# Editing a minibinder against a bacterial DNA ligase D 3'-phosphoesterase domain-containing protein

Target sequence: MNKHLRFVVHEHHATSLHWDFRLEMPEDSNDSTSTMILKSWAVPKGPPEKPNEKRLAIQTPDHAIEYIDFEGEIEEGNYGAGKVTIWDNGNYELEKRTDTEYKFTLKGKRLTGSYALFHPKTFQNNQFLFIKHTDQ

Starting binder: DIDKKIYKRLQDIYSDIEVAIYDLEEKLEEPEKLSKKEQKKIRKALKILYKMRRIFMKLIQYYKRRIARQ

All structures and binding effects described here were predicted by computation, not measured.

## 1. Y7L+Q11M

Y7L+Q11M, in the binder's first helix, was predicted to improve binding and became the current lead. Tyr7 had rested against target Ser16, while Leu7 reached Thr15 as well. Met11 exchanged a hydrogen bond to target Ser16 for contact with Pro44, whose nonpolar ring plausibly suited methionine. Neither edit was tested alone.

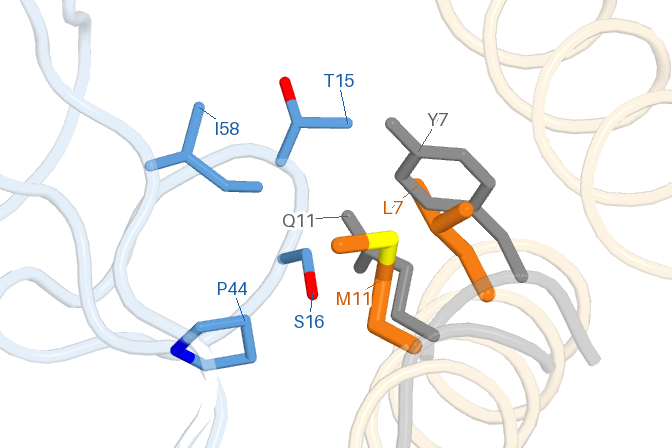
Y7L+Q11M, with old side chains gray, new ones orange, and target Thr15, Ser16, Pro44 and Ile58 blue. In every panel, a dashed line is a polar contact in that particular model; the text counts only contacts that most of the models share.

## 2. E25N

E25N left predicted binding about the same and was not kept. Glu25, late in the first helix, had hydrogen-bonded to target Thr122, whereas the shorter Asn25 found no lasting partner. That bond apparently contributed little.

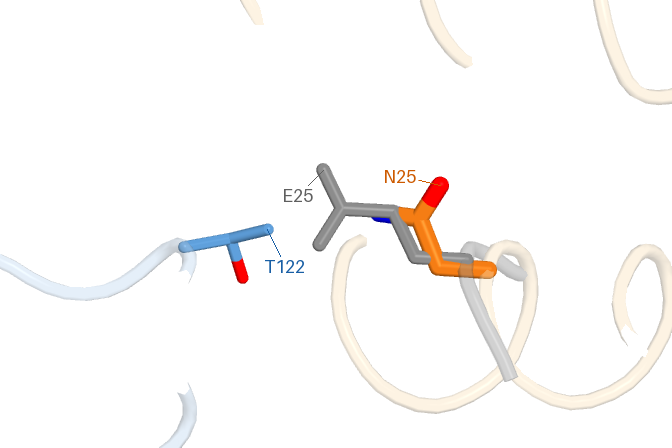
E25N beside target Thr122.

## 3. L7V+V19F

By the model, L7V+V19F was far less likely to bind. In the current lead, Leu7 met target Thr15 and Ser16, and Val19 met target Lys54 and Arg55. The variant could not be placed reliably, so crowding by the phenyl ring and lost reach at position 7 remained conjectures.

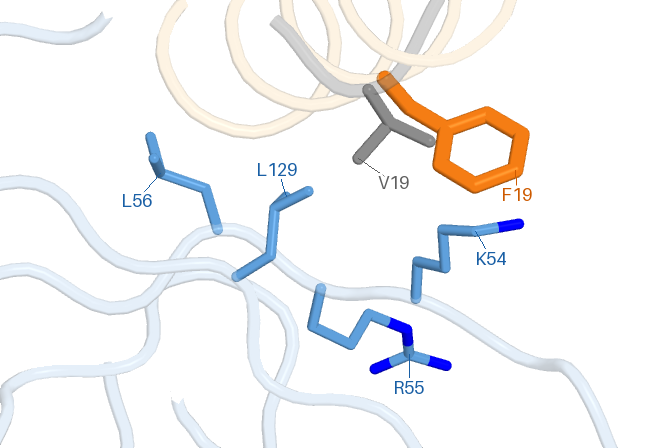
V19F laid onto the earlier design's pose, near target Lys54, Arg55, Leu56 and Leu129.

## 4. E18W+M57E

E18W+M57E was superior by the score, and both edits were carried forward. Trp18 retained the glutamate's contacts with target Leu56 and Phe123 and added Gln124 and Gln127. On the second helix, Glu57 hydrogen-bonded to target Gln124, which Met57 had only grazed.

Removing a charge from a hydrophobic patch, adding the hydrogen bond, or both may have helped. The gain came although binder Tyr14 lost its bond to target Gln127 and binder Ser15 stopped packing against target Leu56.

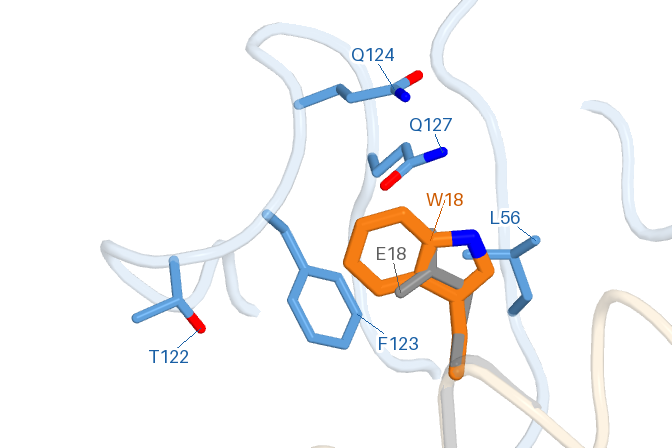
E18W among target Leu56, Phe123, Gln124 and Gln127.

## 5. L7S+E57Y

L7S+E57Y was predicted to destabilize the complex and was dropped. Ser7 replaced the leucine's packing against target Thr15 and Ser16 with a hydrogen bond to Ser16. Tyr57 gave up the bond to target Gln124 without a steady replacement. Either loss could have been responsible.

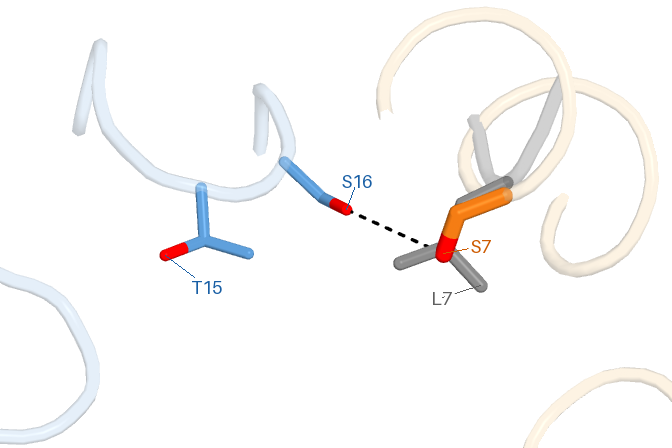
L7S beside target Thr15 and Ser16.

## 6. S15W+W18Q

The S15W+W18Q variant scored as far inferior to the current lead. Binder Ser15 had lain against target Lys45 and hydrogen-bonded to the Leu56 backbone, while binder Trp18 covered the patch around target Phe123. No dependable binding position emerged for the variant. Tryptophan may have been too large so near the backbone, or glutamine too polar for the patch.

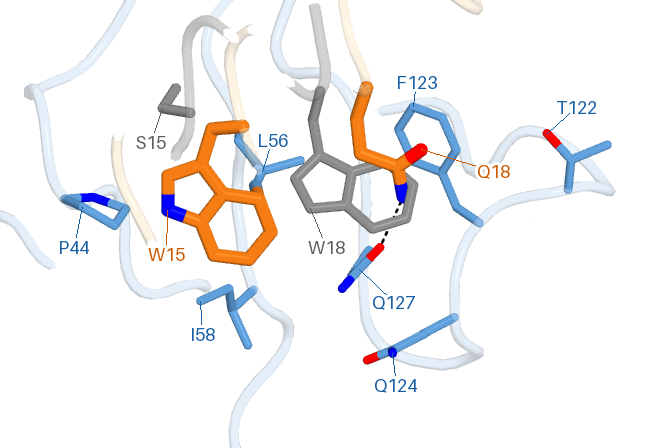
S15W+W18Q with target Pro44, Leu56, Ile58, Phe123 and Gln127.

## 7. W18M

W18M was predicted to stabilize the complex, and this variant became the current lead. Met18 held on to target Leu56 and Phe123 but released Gln124 and Gln127, and binder Tyr14 regained its hydrogen bond to Gln127. The slimmer, flexible side chain probably covered the hydrophobic patch while leaving room for the tyrosine.

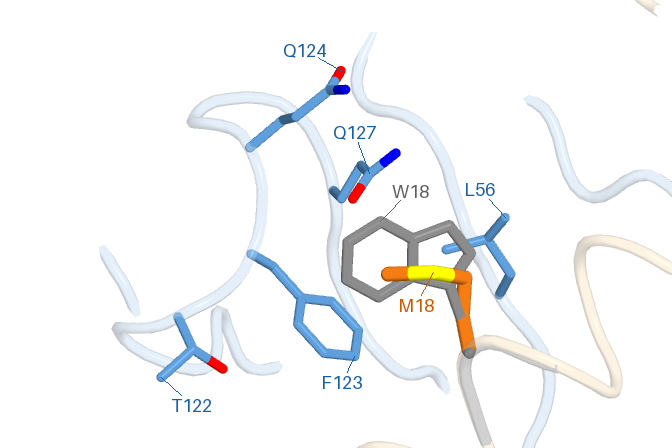
W18M among target Leu56, Phe123, Gln124 and Gln127.

## 8. S15Q+E25Y

S15Q+E25Y was predicted to impair binding severely. Gln15 spread over target Lys45, Arg55 and Leu56 but lacked the serine's backbone bond, and Tyr25 lost hold of target Thr122. Binder Arg53 gained a bond to the Thr122 backbone, yet binder Leu7, Lys8 and Ile67 parted from target Ser16, Leu17 and Thr15, respectively. Since position 25 had tolerated losing its bond earlier, Gln15 was the likelier cause, though it was not isolated.

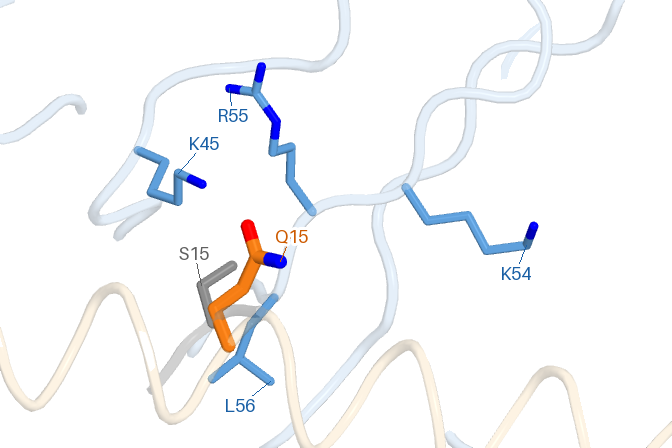
S15Q near target Lys45, Lys54, Arg55 and Leu56.

## 9. S15A+M18L

With S15A+M18L, the design was less likely to bind, by the model. Ala15 touched target Leu56 but had no hydroxyl for the backbone bond and no longer met Lys45. Leu18 kept the methionine's partners, while binder Leu7 and Met11 lost target Ser16 and Pro44, respectively. The missing hydroxyl offered one explanation, and leucine's branched shape another.

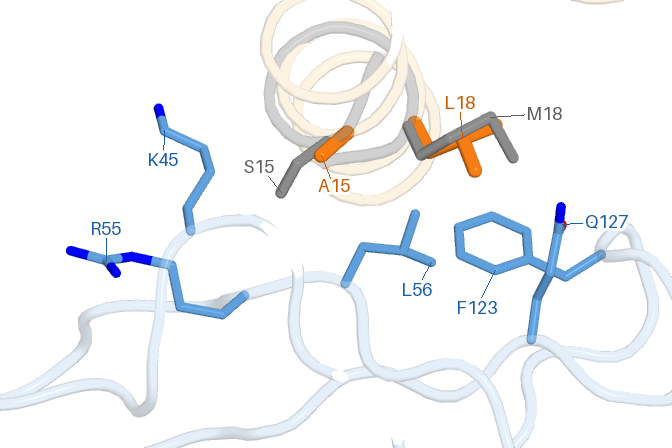
S15A+M18L with target Lys45, Leu56 and Phe123.

## 10. D12W

D12W was inferior by the score and was discarded. Asp12 had leaned on target Lys45, and Trp12 added packing and a backbone hydrogen bond at target Pro44. However, binder Lys8 lost its own bond to Pro44, and binder Leu7 and Ile67 lost target Ser16 and Thr15, respectively. The bulky ring seemed to displace more useful contacts than it made.

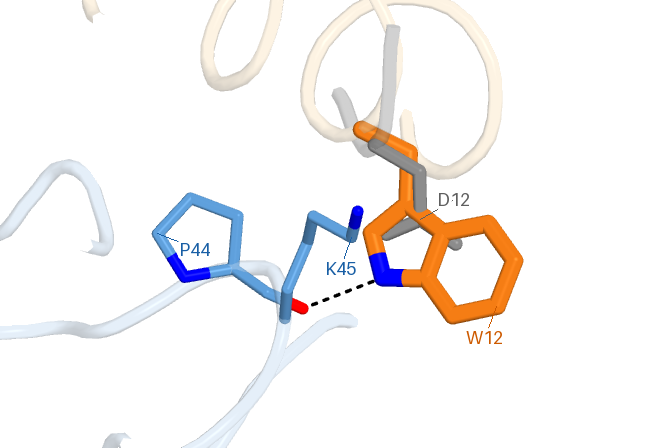
D12W beside target Pro44 and Lys45.

## 11. I21V+D23E

Predicted binding hardly changed with I21V+D23E, so the current lead stood. Glu23 preserved the aspartate's salt bridge to target Lys54, suggesting that either acid could reach. Val21 only brushed target Phe123, from a position where isoleucine had made no consistent contact.

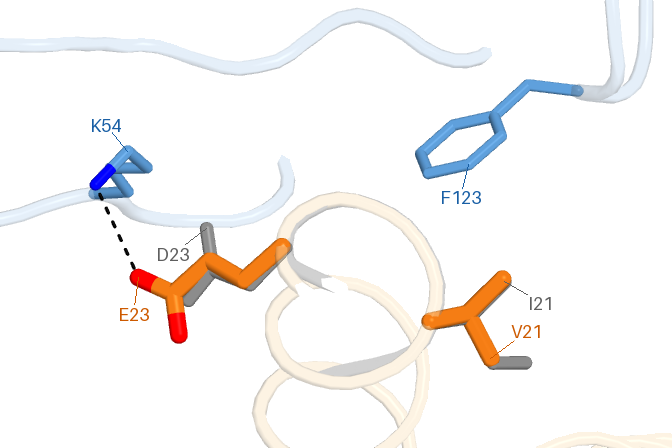
I21V+D23E near target Lys54 and Phe123.

## 12. L7I+D12F

L7I+D12F was predicted to impair binding. Ile7, which branches nearer the backbone than leucine, failed to hold target Thr15 and Ser16. Phe12 stayed against target Lys45, but binder Lys8 lost its bond to target Pro44 and binder Ile67 left target Thr15. Those losses echoed D12W, so aromatic bulk at position 12 may have shared the blame.

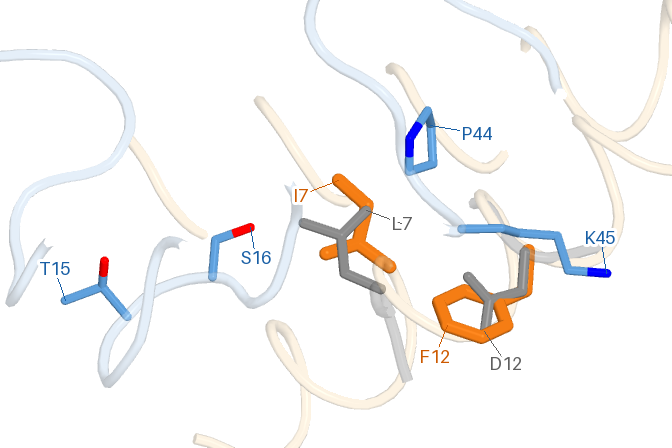
L7I+D12F with target Thr15, Ser16, Pro44 and Lys45.

## 13. K8R+D16E

A less stable complex was predicted for K8R+D16E, although both charges were conserved. Lys8 had packed against target Leu17 and bonded to the Pro44 backbone, whereas Arg8 merely skimmed target Thr15, Ser16, Trp19 and Pro44. Glu16 maintained the salt bridge to target Lys45, so a poor fit of arginine's broad tip seemed the likelier problem.

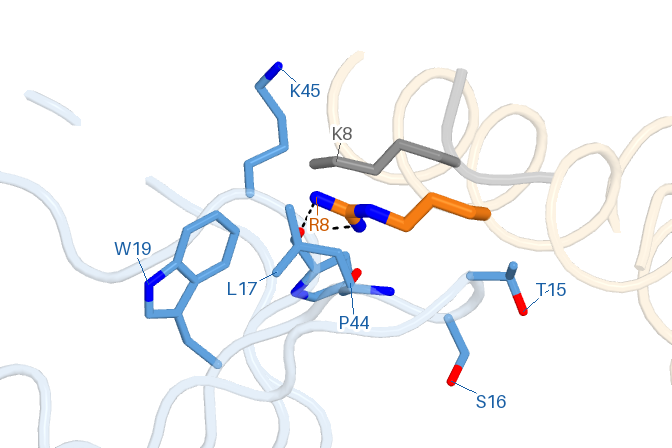
K8R among target Thr15, Ser16, Leu17, Trp19 and Pro44.

## 14. E29N

E29N was roughly level with the current lead by the score and was not adopted. Neither side chain at this first-helix position engaged the target steadily, which probably explained why removing the charge mattered little.

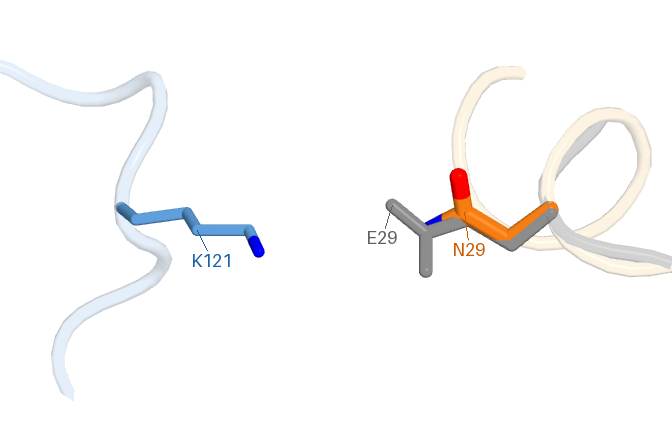
E29N shown with target Lys121.

## 15. M11Y+V19L

M11Y+V19L made binding much less likely, by the model. Tyr11 kept target Pro44 and added Ile58, and Leu19 touched target Lys54 as valine had. However, binder Lys8 and Ser15 both lost their bonds to the target backbone, and binder Asp12 left target Lys45. The larger side chains may have pushed the helix out of position.

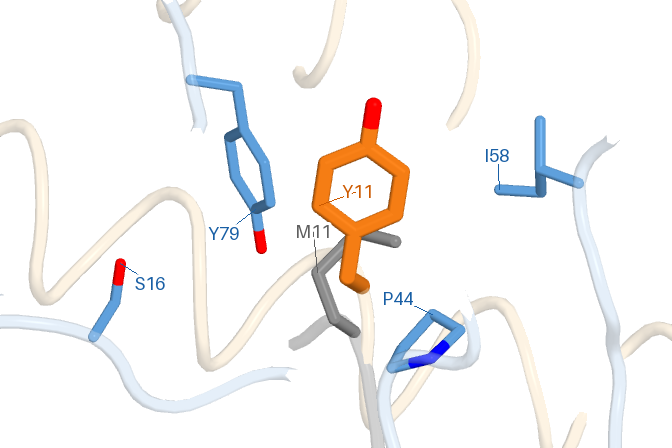
M11Y near target Ser16, Pro44, Ile58 and Tyr79.

## 16. Y22R

Y22R had little predicted effect on binding and was not retained. Arg22 kept the tyrosine's contacts with target Pro120, Phe123 and Leu129 but lost Lys54 and Phe118. Its long aliphatic stem may have substituted for much of the ring.

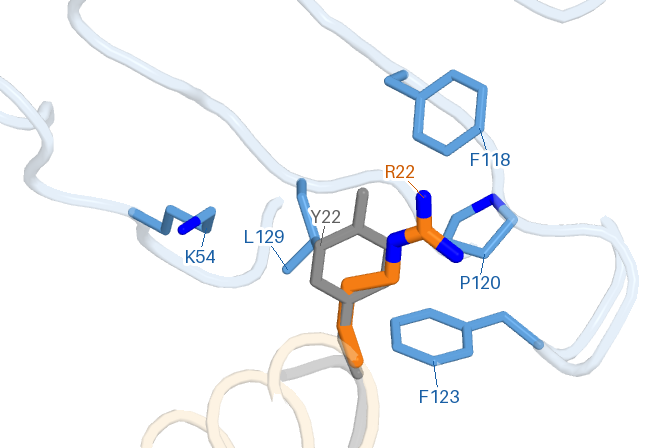
Y22R among target Lys54, Phe118, Pro120, Phe123 and Leu129.

## 17. K8M+E57Q

K8M+E57Q was predicted to destabilize the complex greatly. Lacking lysine's amine, Met8 could not bond to the backbone of target Pro44, and it moved from target Leu17 to His18. Gln57 made only glancing contact with target Gln124, where glutamate had hydrogen-bonded. A new salt bridge from binder Asp12 to target Lys45 evidently did not compensate, and the two edits' effects could not be separated.

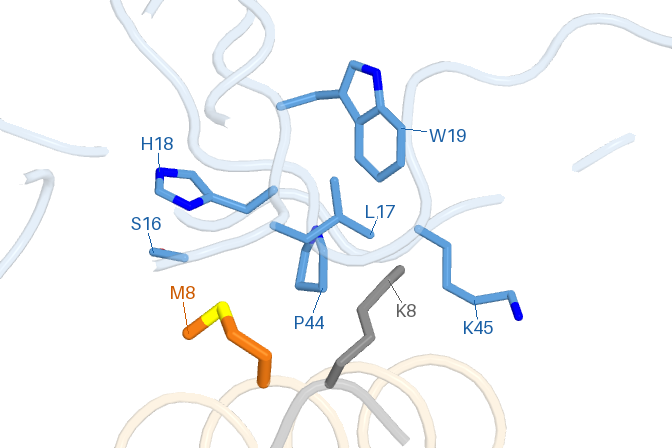
K8M near target Leu17, His18, Pro44 and Lys45.

## The final design and what the predictions favored

Variant 7 was the best overall and was far superior to the start by the score. It carried Y7L+Q11M+E18M+M57E, and its interface was predicted with confidence.

Final binder: DIDKKILKRLMDIYSDIMVAIYDLEEKLEEPEKLSKKEQKKIRKALKILYKMRRIFEKLIQYYKRRIARQ

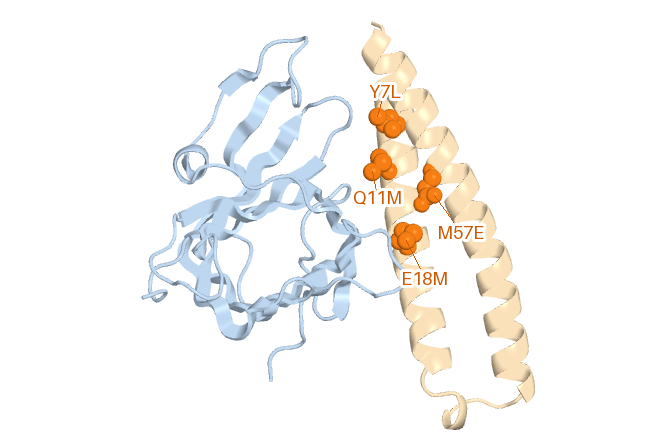
The final complex, with the target pale blue, the binder pale orange, and side chains that differ from the start as orange spheres.

The binder's first helix carried most of the modelled interface. The predictions favored medium-sized nonpolar side chains there: Leu7 against target Thr15 and Ser16, Met11 on target Pro44, and Met18 on target Leu56 and Phe123. Of these, only Met18 was supported by a single edit. They also favored binder Lys8 and the small Ser15, which bonded to the target backbone at Pro44 and Leu56. Every variant that lost either bond scored worse.

Binder acids at 16 and 23 paired with target Lys45 and Lys54, and the second helix contributed Glu57, bonded to target Gln124, though the need for each was not isolated. Binder positions 21, 22, 23, 25 and 29 each tolerated a substitution. The predictions disfavored aromatic bulk at binder position 12 and, on the evidence of paired edits, larger residues at 11, 15 or 19 and the replacements tried for Leu7, Lys8, Ser15 and Glu57. Extra packing did not pay when it cost a hydrogen bond to the target backbone.